The target is CheD, a chemoreceptor glutamine deamidase from Bacillaceae: MKTLIVGISDLAVGKDETVLQTNGLGSCIGIILYDKTTKIGGLLHILLPQCTKENEENKAKYADTGIPLLLDTMNLLGANKSRLKAAIYGGADMFQNLSRSSLLSIGSRNIAITKKILNENNIPIINSNVGGHKGRTIIFDCNTGKVNIKTLGESVTNFTF

The starting binder is a 122-residue nanobody: QVQLQESGGGLVQAGGSLRLSCAKSGRLSAIRTMGWFRQAPGKEREFVAAINLSSGITNYADSVKGRFTILRDKGMNTAYLQMNSLEPEDTAVYYCAAGVSRSTSGGGFLFWGQGTQVTVSS

Computed backbone of the complex, before any changes:
Amino acid sequence: MKTLIVGISDLAVGKDETVLQTNGLGSCIGIILYDKTTKIGGLLHILLPQCTKENEENKAKYADTGIPLLLDTMNLLGANKSRLKAAIYGGADMFQNLSRSSLLSIGSRNIAITKKILNENNIPIINSNVGGHKGRTIIFDCNTGKVNIKTLGESVTNFTF
Amino acid sequence: QVQLQESGGGLVQAGGSLRLSCAKSGRLSAIRTMGWFRQAPGKEREFVAAINLSSGITNYADSVKGRFTILRDKGMNTAYLQMNSLEPEDTAVYYCAAGVSRSTSGGGFLFWGQGTQVTVSS
Repeated sequence: MKTLIVGISDLAVGKDETVLQTNGLGSCIGIILYDKTTKIGGLLHILLPQCTKENEENKAKYADTGIPLLLDTMNLLGANKSRLKAAIYGGADMFQNLSRSSLLSIGSRNIAITKKILNENNIPIINSNVGGHKGRTIIFDCNTGKVNIKTLGESVTNFTF
Repeated sequence: QVQLQESGGGLVQAGGSLRLSCAKSGRLSAIRTMGWFRQAPGKEREFVAAINLSSGITNYADSVKGRFTILRDKGMNTAYLQMNSLEPEDTAVYYCAAGVSRSTSGGGFLFWGQGTQVTVSS
């Protein structure tokens, strides 16, 4: 069994006995895509909702460039887009005093754009744990399809694809 | 449809130098790191070095620090391993690897070459 740690603005893909993990989801979103038939999973840790640069070197930093990159990467390994299902986590509002203004938080914007892009790609979101004010850690087992969600100060919850 | 081809292996005397090359071809847009691993007879494959193709950030195994250098060309289709001050313990099959993560410290290498033999005689 191999565990791949996915840092901020990065992604990993794995198959079978691979575990994908990302820590410290504050306002960031952790996006899991899974093809249950092939046991190919992907985990993307985006930082910001939209890229404004045409020559951005790190496409995994943004939801709008990162989700297509994750899709292409999973396809390269043999995953089928029509079988993909998604789970999303994070998007907390870590700066509550600032979020009392009329401006949307970075977390809220990340949630909205992530849902929009997944819907545009016809990928159903079958589990989500987003928003709030607490950080999250996500551990995904590609072999079983099980997600463990560790929210700071709360009991561990889980979901299985 | 990512293919990796190593070259530059061979026989070299202890204290000598050798440069390995790895060319990648096929569907390359998702490849963000390249690395080198090695496997001596009867041993497990071990990490040697890795480079992020965009940032140029590198990572090295402790056993090769200061002696080996991983390099990339500006086209990002070729990675190199410059091996200096070679020791008999460096004798192994050297494998090129490619990964989709930006991390040079992760184990996320998904594509592998066929390997090239390096033999260091004393």

The site on CheD pairs a largely hydrophobic patch (L11 on a strand, and L69, T73, L76 and L77 on a helix) with polar neighbours, including D10, E57, N58 and D72. The nanobody reaches it mainly through its CDR1 and CDR3 loops. Numbering is sequential along each chain and follows no antibody scheme.

Nothing here is measured: the structures and every effect on binding are computed. Each step edits the incumbent, the best design so far, and is compared with it.

What do R102F and G107S do to predicted affinity? In CDR3, R102 hydrogen-bonds with CheD's I8, S9 and D10 and rests against D10 and N58, while G107 grazes target K2 and L4.

They lower it sharply, and no reliable bound pose emerges. The likely cause is that phenylalanine cannot replace arginine's side-chain hydrogen bonds, though G107S may contribute. The starting design stays.

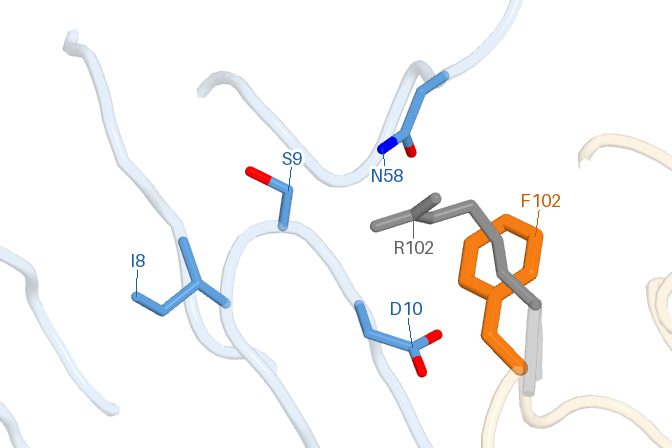
R102F, with the old side chain in gray, the new one in orange, and target I8, S9, D10 and N58 in blue. Dashes in these pictures mark polar contacts in a single prediction; some don't hold up in repeat predictions, and the text doesn't count them.

What's the verdict on R27V, S54T and G107R? CDR1's R27 forms a salt bridge with target D72, hydrogen-bonds to its backbone and to N75, and touches L76. CDR2's S54 hydrogen-bonds to target E57, and G107 sits at the rim.

Unfavourable, with weaker predicted binding. V27 keeps only the L76 contact, T54 touches E57 without bonding, and R107 skims target T3 and L4. The binder's S29 also loses its bond to D72. These polar losses plausibly explain the drop.

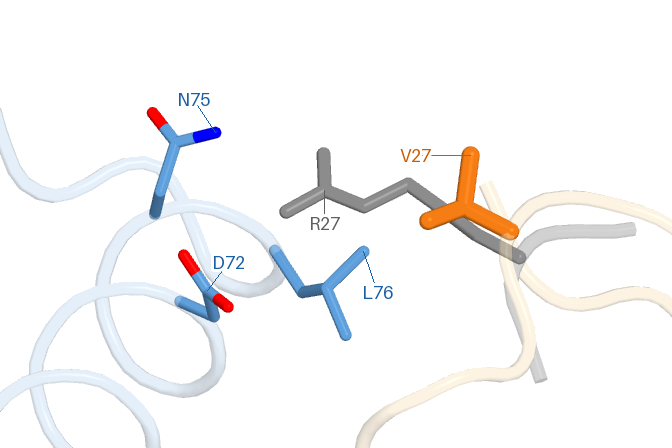
R27V beside target D72, N75 and L76.

Up, down or flat: where do R102G, F109Y and L110V send modelled binding? Within CDR3, R102 grips the stretch around target D10, F109 has no steady partner, and L110 leans on target L77.

Down. G102 only brushes CheD, Y109 stays unengaged, and V110 still reaches L77. The binder's V100 loses target L11 and S101 loses its D10 bond, despite some new packing nearby. Removing the arginine is the likeliest cause.

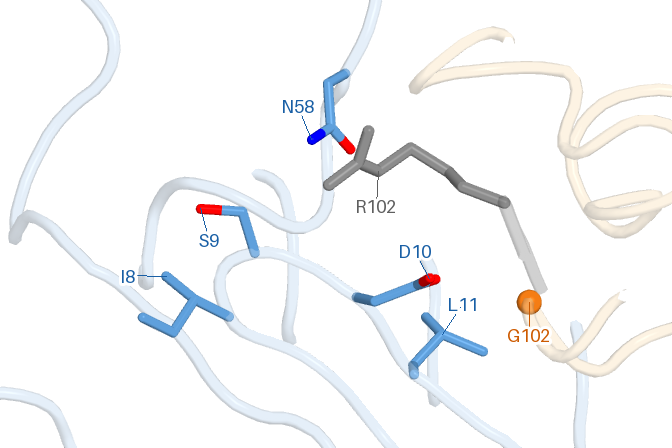
R102G beside target I8, S9, D10, L11 and N58.

What happens to predicted affinity with S101R and F111S? In CDR3, S101 hydrogen-bonds to target D10, and F111 covers target L76 and L77.

It falls a long way. R101 instead bonds to the backbone of target I5 and touches A12, while S111 has no steady contact. Uncovering the leucines is probably costly, but either edit could be responsible.

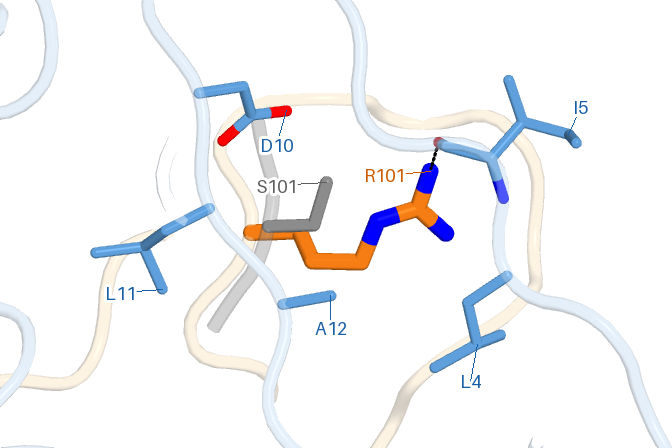
S101R beside target L4, I5, D10, L11 and A12.

What's the verdict on A30L and L110V? CDR1's A30 sits against target T73, and L110 against target L77.

Favourable: predicted binding improves, and both edits enter the incumbent. L30 reaches target D72 and L76, while V110 keeps L77. Fuller packing along the helix may outweigh the polar links that the binder's R27, S29 and R32 lose to target N75, D72 and D10, respectively. Neither edit is tested alone.

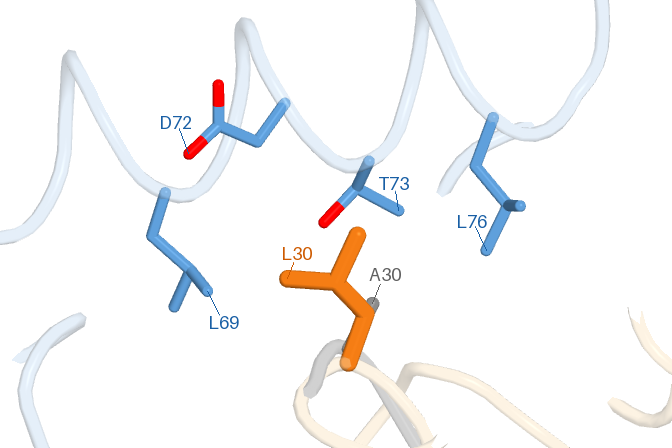
A30L beside target L69, D72, T73 and L76.

Does computed binding go up, down or stay flat with S29D and G107E? CDR1's S29 now has no steady partner, and G107's backbone hydrogen-bonds to target K2.

Up, and both edits carry forward. D29 makes no steady contact, E107 only grazes target K2 and L4, and the binder's V100 gains packing against target L11. Glutamate might benefit from the nearby lysine's charge, but the contacts don't clearly explain the gain.

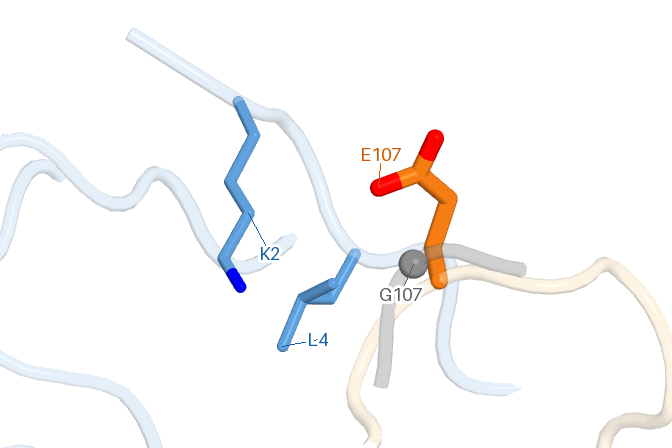
G107E beside target K2 and L4.

What do V100P and T104V do to expected affinity? In CDR3, V100 nestles against target L11 and T73, while T104 has no lasting contact.

They leave it about unchanged, so the incumbent stays. P100 keeps valine's partners, and V104 remains unengaged. The binder's S101 gains a bond to target D10 while F111 loses target L76, changes that may offset each other.

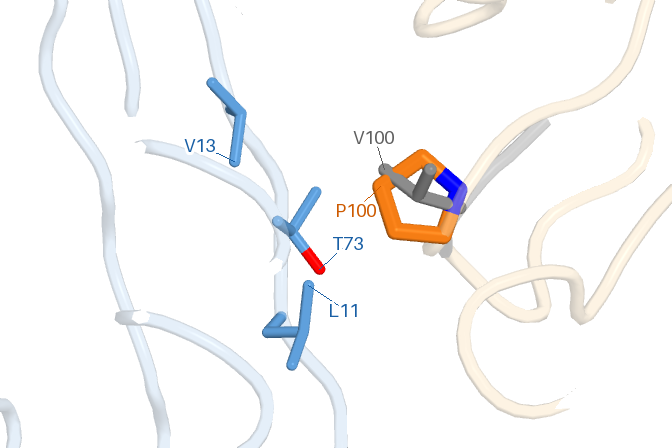
V100P beside target L11, V13 and T73.

What's the verdict on R32Q, T33G and V100P? In CDR1, R32 lightly brushes target K59 and L69, and T33 has no steady partner. V100 still meets target L11 and T73.

Neutral. Predicted binding hardly moves, and the edits are dropped. Q32 bonds to K59's backbone and P100 adds L69, but the binder's D29 approaches the like-charged target D72, and R102 loses packing against D10. The gains and costs may cancel.

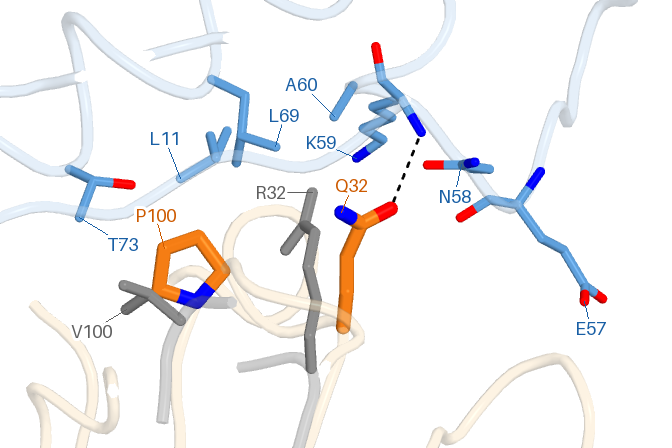
V100P and R32Q near target L11, K59, L69 and T73.

Up, down or flat: how do L30W and S101D affect modelled binding? L30 lies against target D72 and L76, and S101 only skims target D10 and L11.

Far down, with no dependable pose to inspect. Tryptophan may be too bulky here, and aspartate may be repelled by D10, but the two effects can't be separated.

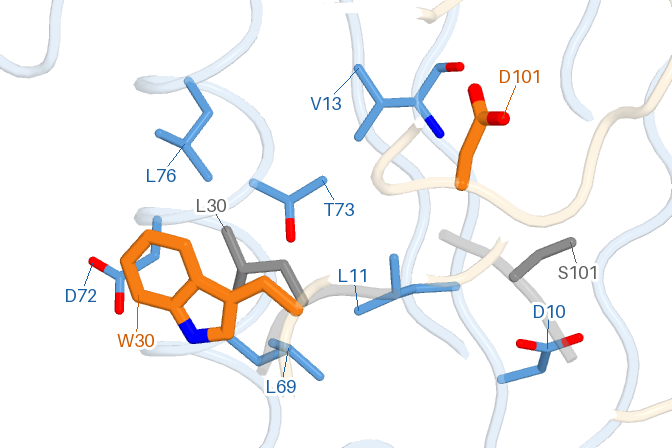
L30W and S101D near target D10, L11, D72 and L76.

What do S54E, V100I and F111Y do to predicted affinity? S54 bonds to target E57, V100 touches target L11 and T73, and F111 covers target L76 and L77.

They lower it greatly, leaving the bound arrangement uncertain. Repulsion between the new glutamate and E57 is one possibility. Extra bulk at binder position 100, or a hydroxyl beside the target's leucines, could also hurt.

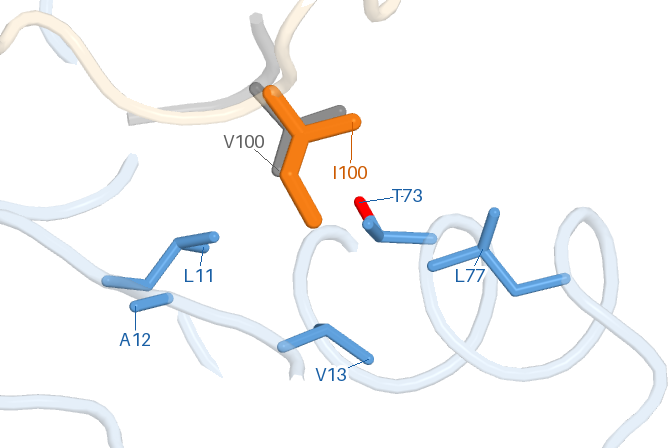
V100I beside target L11, A12, V13, T73 and L77.

What's the verdict on L30N, R102N and F111L? L30 and F111 both meet the helix at target L76, while R102 holds target I8, S9, D10 and N58.

Unfavourable, with much weaker predicted binding. N30 bonds to target T73 and keeps L76, N102 engages only D10, and L111 scarcely reaches target L77. The shorter CDR3 side chains probably cover too little of the site.

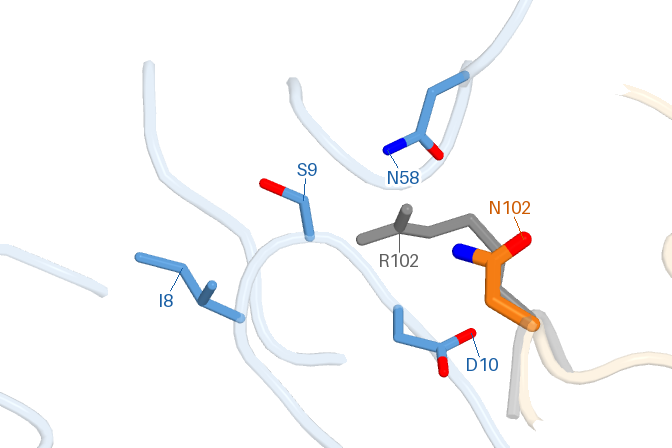
R102N beside target I8, S9, D10 and N58.

Is predicted binding up, down or flat with V100P, T104V and F111W? V100 rests on target L11 and T73, T104 is unengaged, and F111 lies over target L76 and L77.

Up, and all three join the incumbent. P100 keeps the same partners and V104 stays free, while W111 spans T73, L76 and L77. The binder's S101 gains bonds to target D10 and the L11 backbone. Since V100P and T104V together are neutral, F111W makes the difference in this setting, probably because its larger ring covers more helix.

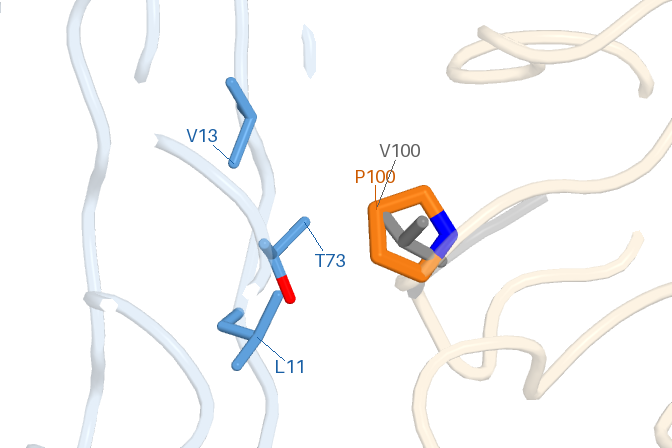
V100P with target L11, V13 and T73.

What do L30I, R32K and G106P do to computed affinity? L30 touches target D72 and L76. R32 now forms a salt bridge with target D10, bonds to N58 and leans on L69. CDR3's G106 has no steady partner.

They leave it roughly unchanged and are not kept. I30 meets L69 and L76, while K32 and P106 make no lasting contact. The binder's S54, R102 and W111 also lose interactions, so the contacts don't explain the even result.

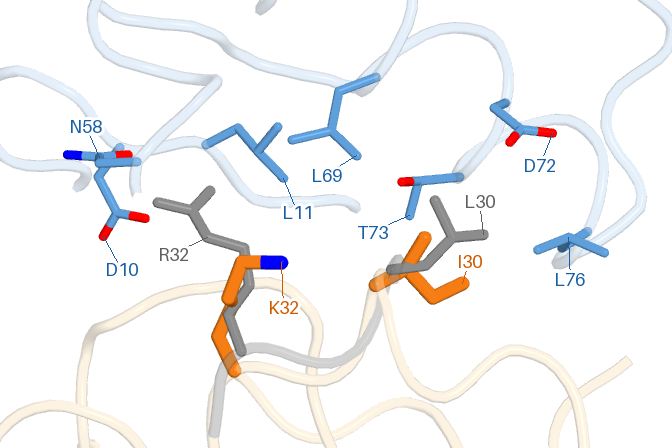
L30I and R32K near target D10, N58, L69, D72 and L76.

What's the verdict on R32Q and W111F? R32 engages target D10, N58 and L69, and W111 spans target T73, L76 and L77.

Unfavourable: modelled binding weakens. Q32 merely grazes target E57, F111 retains only L77, and the binder's S101 loses its bond to target L11's backbone. The smaller ring, the lost salt bridge or both could matter.

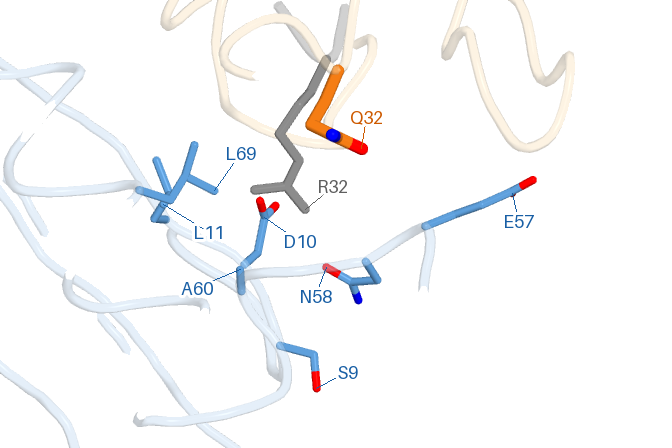
R32Q beside target D10, E57, N58 and L69.

Up, down or flat for predicted binding with R32Q, I57K and W111F? R32 pairs with target D10 and W111 covers the helix, while the binder's I57, in CDR2, has no steady contact.

Down. The new K57 finds no partner, and Q32, F111 and S101 show the same losses as in the previous step. The added lysine apparently does not make up for them.

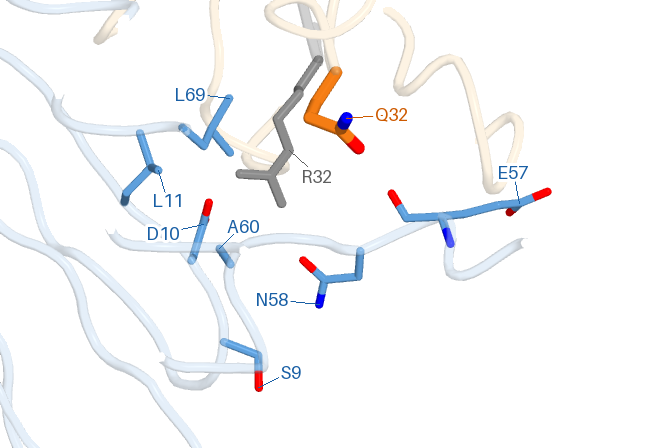
R32Q among target S9, D10, E57, N58 and L69.

What do R32Q and F109Y do to expected affinity? R32 holds target D10, N58 and L69, and F109 has no steady partner.

They leave it about unchanged, and the incumbent stays. Neither new residue makes a lasting contact, and the binder's R102 loses its bond to target S9. R32 therefore seems replaceable, which points to W111F as the likelier cause of the previous two drops.

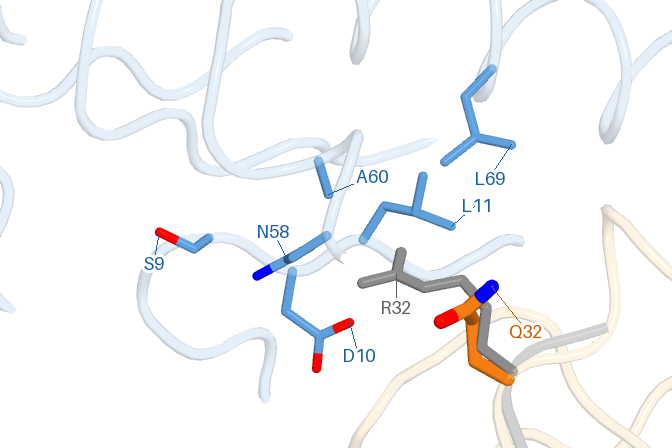
R32Q near target D10, N58, A60 and L69.

The best design overall carries S29D, A30L, V100P, T104V, G107E, L110V and F111W. Its interface is modelled with confidence, and it is predicted to bind far better than the start.

Its sequence is: QVQLQESGGGLVQAGGSLRLSCAKSGRLDLIRTMGWFRQAPGKEREFVAAINLSSGITNYADSVKGRFTILRDKGMNTAYLQMNSLEPEDTAVYYCAAGPSRSVSGEGFVWWGQGTQVTVSS

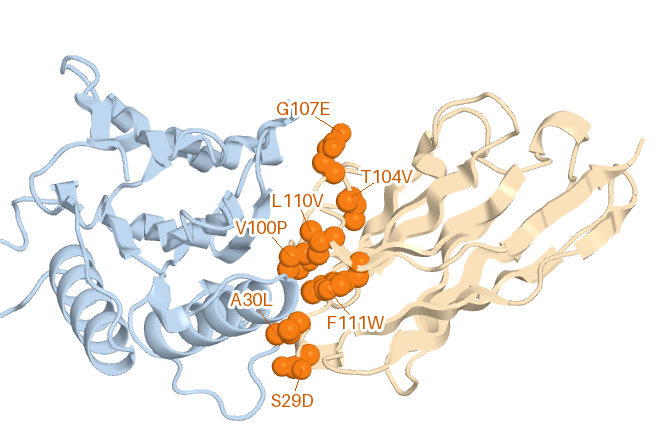
The whole final complex, with CheD in pale blue, the nanobody in pale orange, and side chains that differ from the start as orange spheres.

Against CheD, the predictions favour hydrophobic cover for the helix and hydrogen bonds around target D10. On the binder, the cover comes from tryptophan at 111, the best-supported single edit, along with leucine or isoleucine at 30, valine or proline at 100, and valine or leucine at 110. The polar side appears to want arginine at 102, serine at 101, R27 opposite target D72, and S54 opposite target E57. The binder's D29 and E107 help as a pair for unclear reasons, while R32 seems less important than its contacts suggest.

The predictions disfavour designs that replace R102, shrink position 111, put tryptophan at 30, or place acidic side chains at 101 or 54, facing the target's own acids. Each of those edits comes bundled with others, so these cautions remain inferences.